Nanobody variants against the sulfur carrier protein ThiS

The target was ThiS from a Nitrospinota bacterium: MKIMVNGEKKMIADGATIKKMLGEIFKSETGHMAVAVNLNFVPRSEYEAFALKEGDDVEVVSPQAGG

The starting nanobody, numbered sequentially along its chain, was: QVQLVESGGGLVQAGGSLRLSCTASGYTDNIFVSAWYRQAPGKERELVAAIVLDTRAFYADSVKGRFTISRDNTKNTVSLQMDSLKPEDTAVYYCNAEVPDYPTDGFTEFWGQGTQVTVSS

Folding the sequences together gives this model.
Amino acid sequence: MKIMVNGEKKMIADGATIKKMLGEIFKSETGHMAVAVNLNFVPRSEYEAFALKEGDDVEVVSPQAGG
Amino acid sequence: QVQLVESGGGLVQAGGSLRLSCTASGYTDNIFVSAWYRQAPGKERELVAAIVLDTRAFYADSVKGRFTISRDNTKNTVSLQMDSLKPEDTAVYYCNAEVPDYPTDGFTEFWGQGTQVTVSS
Repeated sequence: MKIMVNGEKKMIADGATIKKMLGEIFKSETGHMAVAVNLNFVPRSEYEAFALKEGDDVEVVSPQAGG
Repeated sequence: QVQLVESGGGLVQAGGSLRLSCTASGYTDNIFVSAWYRQAPGKERELVAAIVLDTRAFYADSVKGRFTISRDNTKNTVSLQMDSLKPEDTAVYYCNAEVPDYPTDGFTEFWGQGTQVTVSS
């Protein structure tokens, strides 16, 4: 399925969770990152169970990127 | 150990404003996420706003345009400015912080005791 991650189109496995997306795209499933989906902050406790959908707009924020 | 102390809650009429503050004491180096949650009686706790570092803020849809989260790293304080308050904003508001657990990739979460906000019609 296609999603947007930080403004770039990415292809991920259908039904992938936020945790799996972080592992596939950022090479870290739970590193020092924070995630919002469709402008809504997702608490860290939900990453493993939050299934992404086709066309979701994902923002990933990390300290190395300055925010 | 980190302690979070909320202040600024109270009783206000609909349409009014309150400013909540949360001050971290103890060792608080590099708080990564600061957030406000709220819980009304008989409801599940819900995220209200979050700020990542001191730059990227997010809001629940129900409060967008009315609430503003901000952080002052020099005072280890996160604030929630609440404008145009409605009776449905009545809840206990909790401060939350995530602190990195170096050298691991993990975080330790800290919670305040809560502050009551009551909005009368």

All structures and binding changes here are a computational model's predictions, not experimental observations.

1. We began with the starting nanobody as the reference and Ala50Tyr as the replacement. Ala50, in CDR2, rested against the target's Phe41. Bearing this replacement, the binder was predicted to bind much less strongly. The model could not place the variant reliably, probably because a tyrosine ring needed far more room than a methyl group.

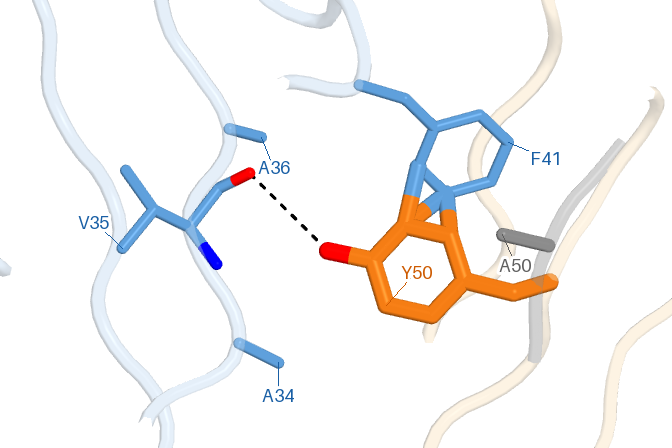
Ala50Tyr beside target Ala34, Val35, Ala36 and Phe41, with the old side chain in gray, the new one in orange and the target's residues in blue. Only one of the repeated predictions is pictured each time, with dashes for its possible hydrogen bonds; only those that persist from model to model count as bonds in the text.

2. Next came Phe58Val, also in CDR2, where the ring lay against the target's Ala36, Phe41 and Glu59. Introducing it sharply decreased the predicted affinity, and no trustworthy binding arrangement emerged. Valine is hydrophobic too, but was presumably too short to cover the same surface.

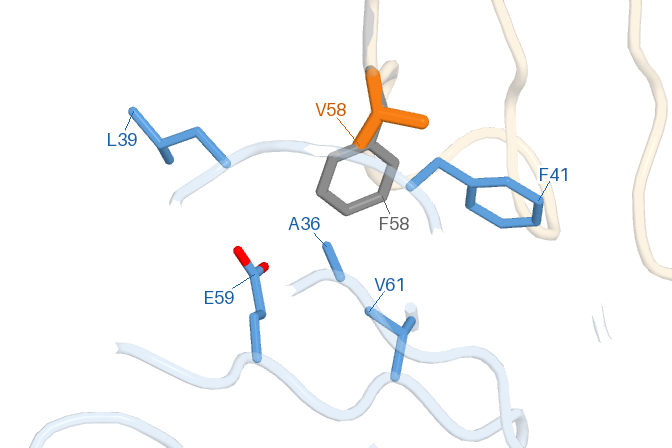
Phe58Val, with the variant superimposed on the earlier design's pose, near target Ala36, Leu39, Phe41, Glu59 and Val61.

3. In CDR3, Pro100Ala replaced a proline that touched the target's His32. What we got was an improvement in predicted binding, and this variant became the reference. Alanine kept the same contact, so the gain may have come from freeing the backbone of proline's ring.

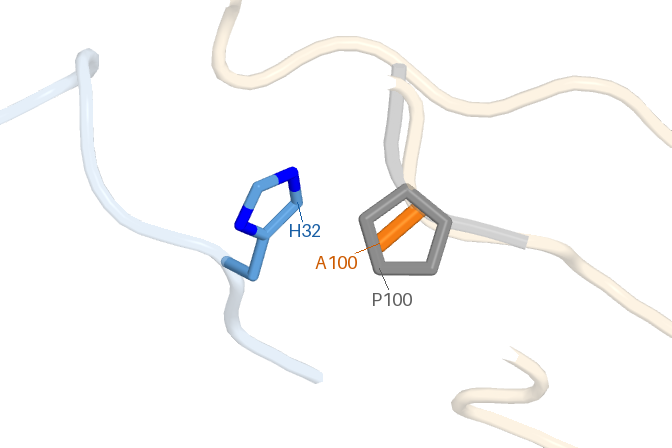
Pro100Ala beside target His32.

4. Thr55Val changed a CDR2 residue with no consistent target contact. Following this replacement, the modelled complex showed essentially unchanged binding. Valine stayed clear of the target as well, so exchanging a hydroxyl for a methyl apparently mattered little. The reference kept threonine.

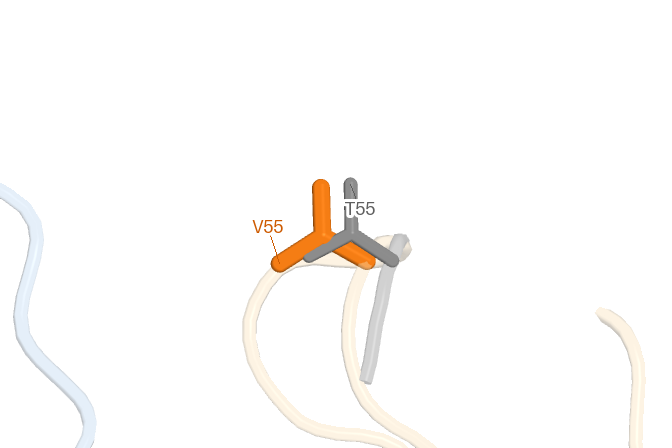
Thr55Val, with no target residue near enough to draw.

5. Val52Met lengthened a CDR2 side chain that sat against the target's Ala34, Phe41 and Val61. Bearing methionine, the binder was expected to bind far less strongly. The variant had no dependable placement on ThiS, suggesting that this hydrophobic patch suited a compact, branched residue better than a long, flexible one.

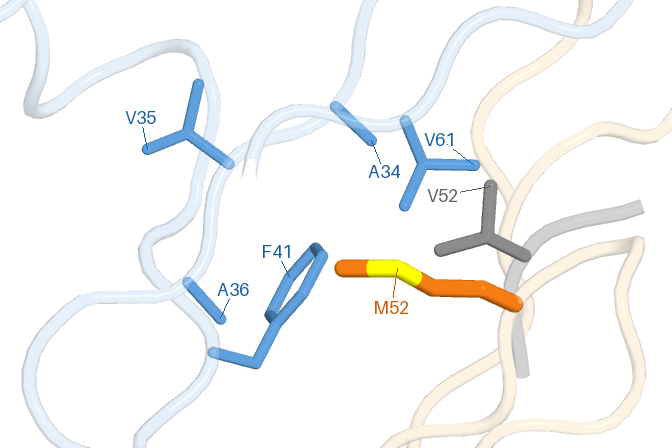
Val52Met near target Ala34, Val35, Ala36, Phe41 and Val61.

6. Ala50Gly removed the methyl group that met the target's Phe41. Introducing it greatly decreased the computed affinity, and the binding geometry became uncertain. Glycine may have left a gap or loosened the backbone. Taken with the tyrosine variant, this pointed to a narrow size preference at position 50.

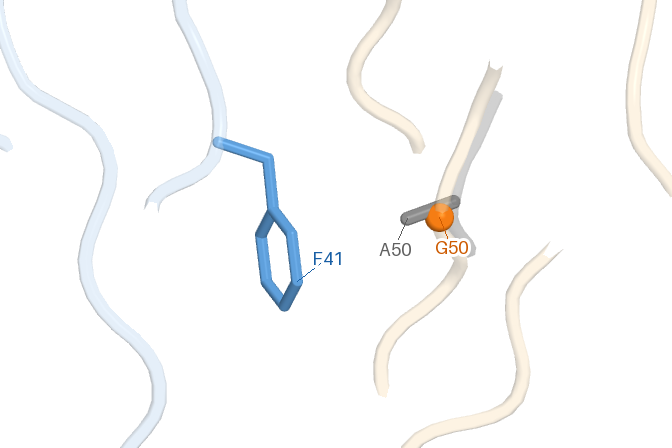
Ala50Gly beside target Phe41.

7. Leu53Tyr changed the CDR2 residue leaning on the target's Pro63. The result was a decline in predicted binding, so leucine stayed. Tyrosine still touched Pro63, and aromatic rings often pair well with proline, so the contacts did not explain the loss.

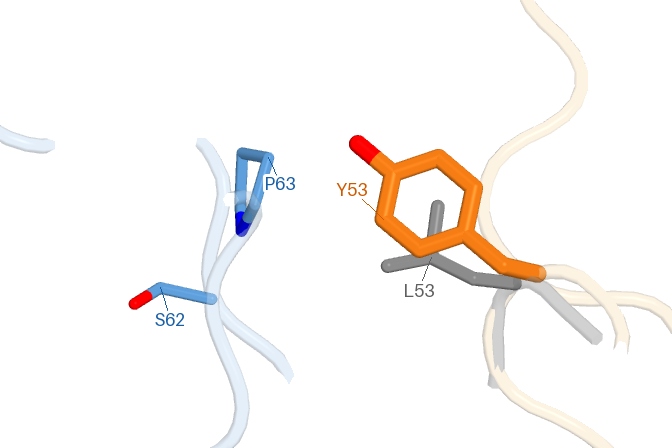
Leu53Tyr near target Ser62 and Pro63.

8. Phe58Tyr added a hydroxyl to the ring that, in the reference, contacted the target's Ala36, Phe41, Glu59 and Val61. Following this replacement, predicted binding was about the same, and we kept phenylalanine. Tyrosine stayed against Ala36 and Phe41 and hydrogen-bonded to Glu59, but lost Val61. Elsewhere, binder Asp101 gained a backbone hydrogen bond to target His32. Set beside valine, this suggested that the aromatic ring was what mattered.

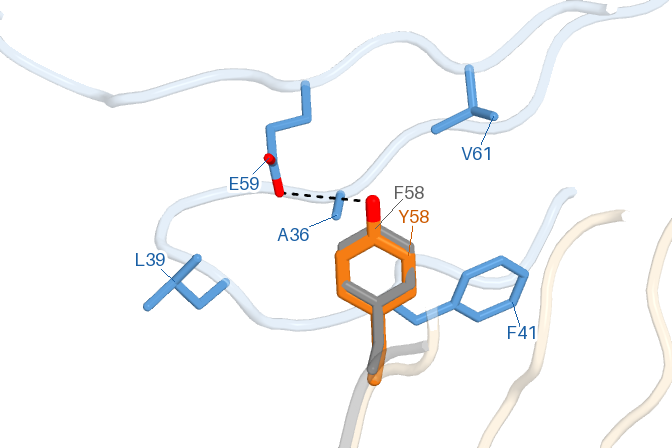
Phe58Tyr near target Ala36, Leu39, Phe41, Glu59 and Val61.

9. Phe107Asp put a negative charge in CDR3, where the ring had contacted the target's His32 and Arg44. Bearing aspartate, the binder was predicted to bind less strongly, and the reference stood. Aspartate formed no salt bridge with Arg44, nor any other lasting contact. Binder Phe32 gained a contact with target Ser62, but binder Ala100 and Thr104 lost target His32, and binder Asp105 lost target Gly31. The ring had probably helped seat the whole loop.

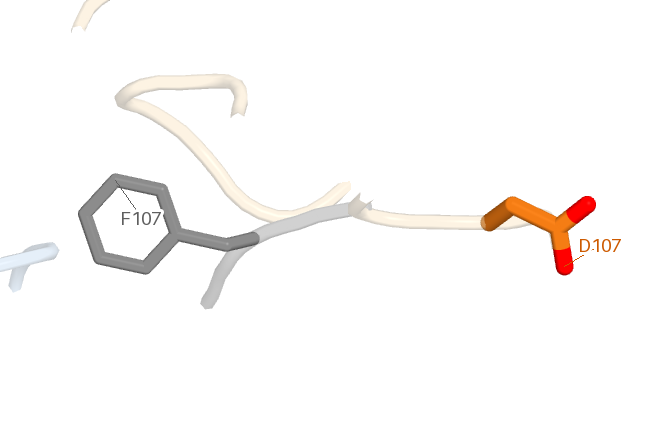
Phe107Asp, with the old binder superimposed on the new pose and no target residue near enough to draw.

10. Asp54Gly removed a CDR2 side chain that had no persistent contact with ThiS. Introducing it increased the predicted affinity, and the reference now carried Pro100Ala+Asp54Gly. Glycine made no persistent contact either, so any explanation was indirect. It may have eased the turn between binder Val52 and Arg56, since glycine adopts backbone angles that other residues find costly.

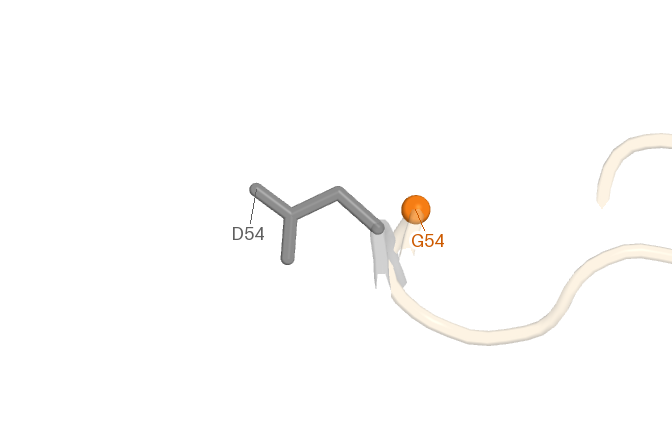
Asp54Gly, with no target residue close enough to show.

11. Phe107Val put a smaller hydrophobic residue in place of the ring touching the target's His32 and Arg44. We got a decline in computed binding and retained phenylalanine. Valine still reached both partners, but presumably offered them less surface than a flat ring.

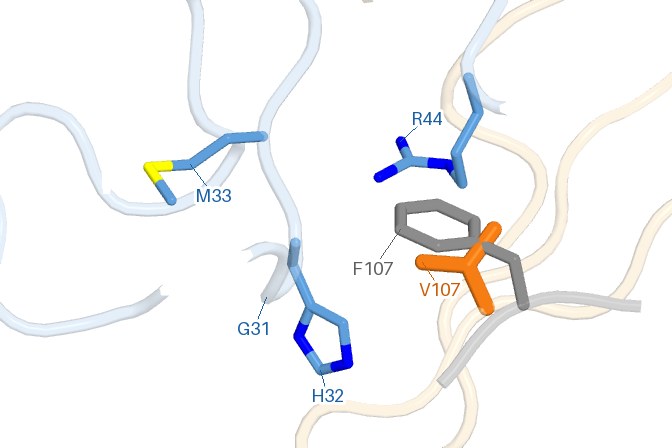
Phe107Val near target Gly31, His32, Met33 and Arg44.

12. Gly106Thr added a side chain to a CDR3 residue whose backbone hydrogen-bonded to the target's His32. Following it, the modelled complex showed impaired binding, so glycine remained. Threonine only grazed His32, and binder Thr104 also lost its backbone hydrogen bond to that histidine. A branched residue may have distorted this stretch of the loop.

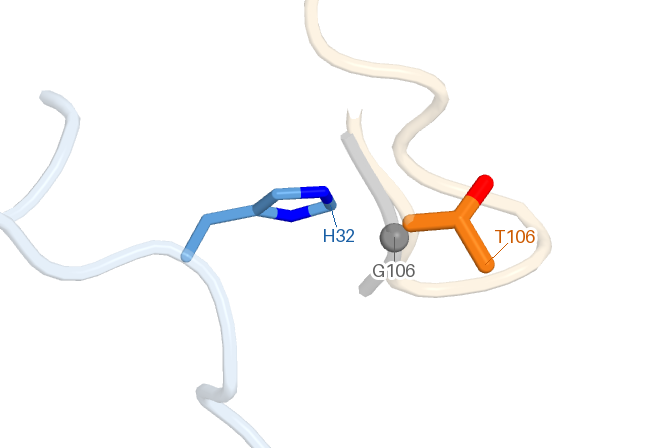
Gly106Thr beside target His32.

13. Tyr59Leu changed a CDR2 residue that only brushed the target's Leu39 and Asn40. Bearing leucine, the binder was predicted to bind more strongly, and the reference became Pro100Ala+Asp54Gly+Tyr59Leu. Leucine made the same marginal contacts, which left the gain unexplained.

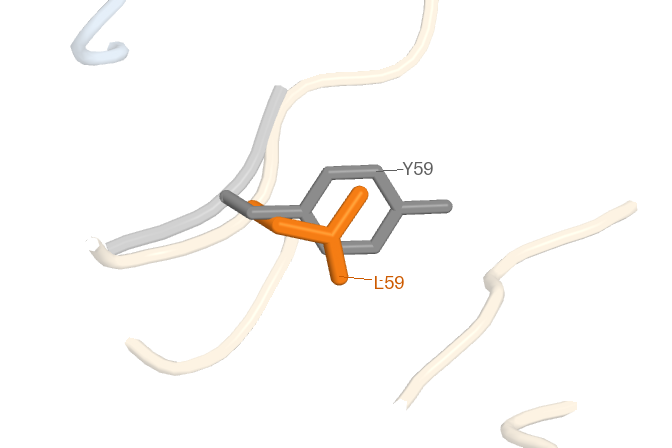
Tyr59Leu, with no target residue within drawing range.

14. Ala100Pro restored the original proline where alanine touched the target's His32. Introducing it decreased the expected affinity, and alanine stayed. Proline still met His32, although binder Leu53 lost its contact with target Ser62. Alanine had now been favored in two backgrounds, consistent with proline constraining the loop unhelpfully.

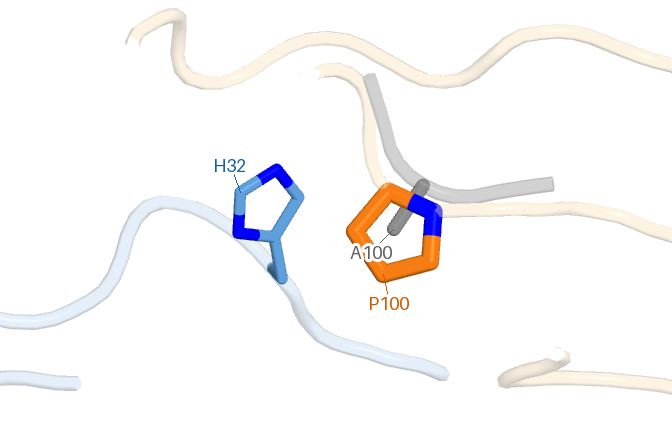
Ala100Pro next to target His32.

15. Gly106Thr was tried on the updated reference, where the glycine backbone still hydrogen-bonded to the target's His32. The result was again a decline in predicted binding, and the reference held. This time threonine kept that bond, and binder Asp105 gained one to His32. The loss shared by both threonine variants was binder Thr104's backbone bond to His32, making disturbed loop geometry the likelier cause.

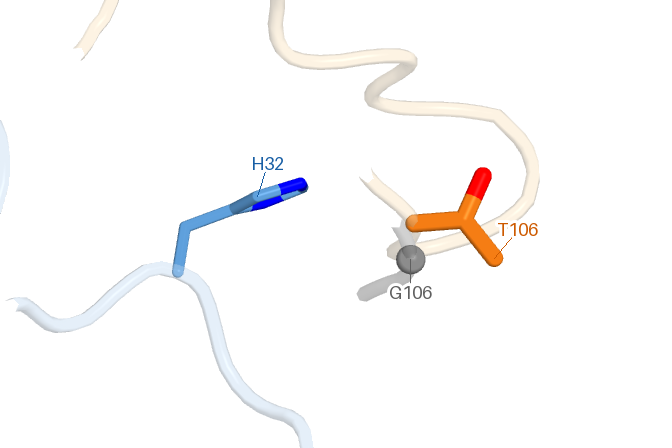
Gly106Thr next to target His32.

16. Phe107Tyr added a hydroxyl to the ring lying against the target's His32 and Arg44. Following this replacement, the complex showed impaired binding in the model, so we kept phenylalanine. Tyrosine preserved both contacts and added hydrogen bonds to target Arg44 and the backbone of target Met33. The contacts alone did not account for the decline, though stripping water from the hydroxyl may have cost more than those bonds returned.

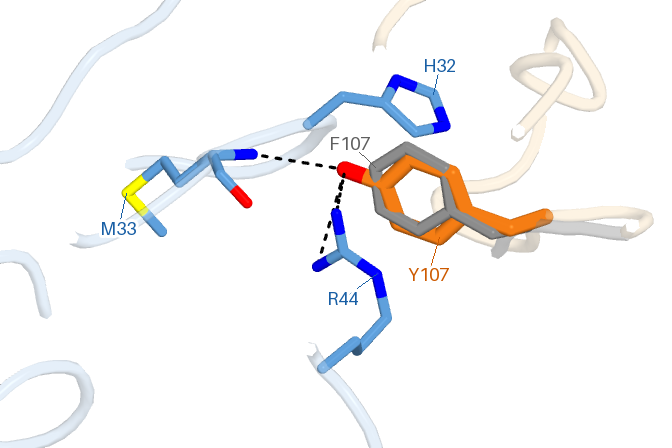
Phe107Tyr near target His32, Met33 and Arg44.

The best design was therefore variant 13, carrying Asp54Gly+Tyr59Leu+Pro100Ala. It was predicted to bind far better than the starting nanobody, with moderate confidence in the modelled interface.

Its sequence was: QVQLVESGGGLVQAGGSLRLSCTASGYTDNIFVSAWYRQAPGKERELVAAIVLGTRAFLADSVKGRFTISRDNTKNTVSLQMDSLKPEDTAVYYCNAEVADYPTDGFTEFWGQGTQVTVSS

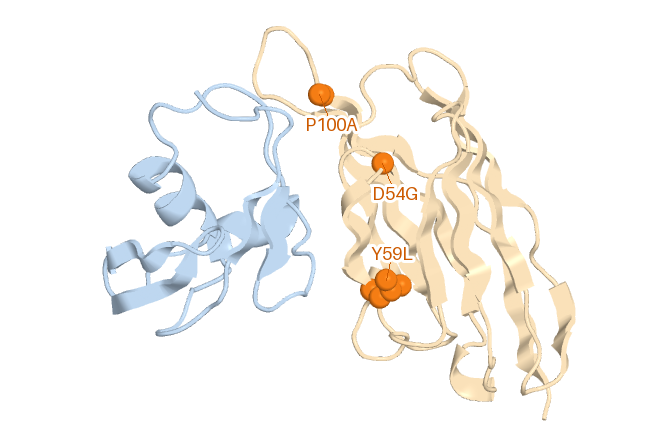
The final complex, with the target in pale blue, the binder in pale orange and the side chains that differ from the start as orange spheres.

So what did ThiS want from a binder? The predictions favored a closely fitted hydrophobic surface around the target's Phe41, supplied by binder Val33, Leu47, Ala50, Val52 and Phe58. Position 50 preferred alanine to a larger or smaller residue, position 52 a compact valine, and position 58 an aromatic ring, either phenylalanine or tyrosine. Nearby, binder Leu53 was preferred to tyrosine against target Pro63.

Around the target's His32, the predictions favored alanine at binder position 100, glycine at 106 and phenylalanine at 107, with backbone hydrogen bonds from binder Thr104 and Gly106. Binder Phe32 and Tyr102 also touched this histidine, and two salt bridges joined binder Arg56 to target Glu59 and binder Glu98 to target Arg44. Those four binder residues were never varied, so their importance was untested.

At the margins, the predictions favored binder Gly54 and Leu59, although neither added a contact. They argued against resizing the residues facing target Phe41, against proline at 100 or threonine at 106, and against assuming that an extra hydrogen bond meant a better design.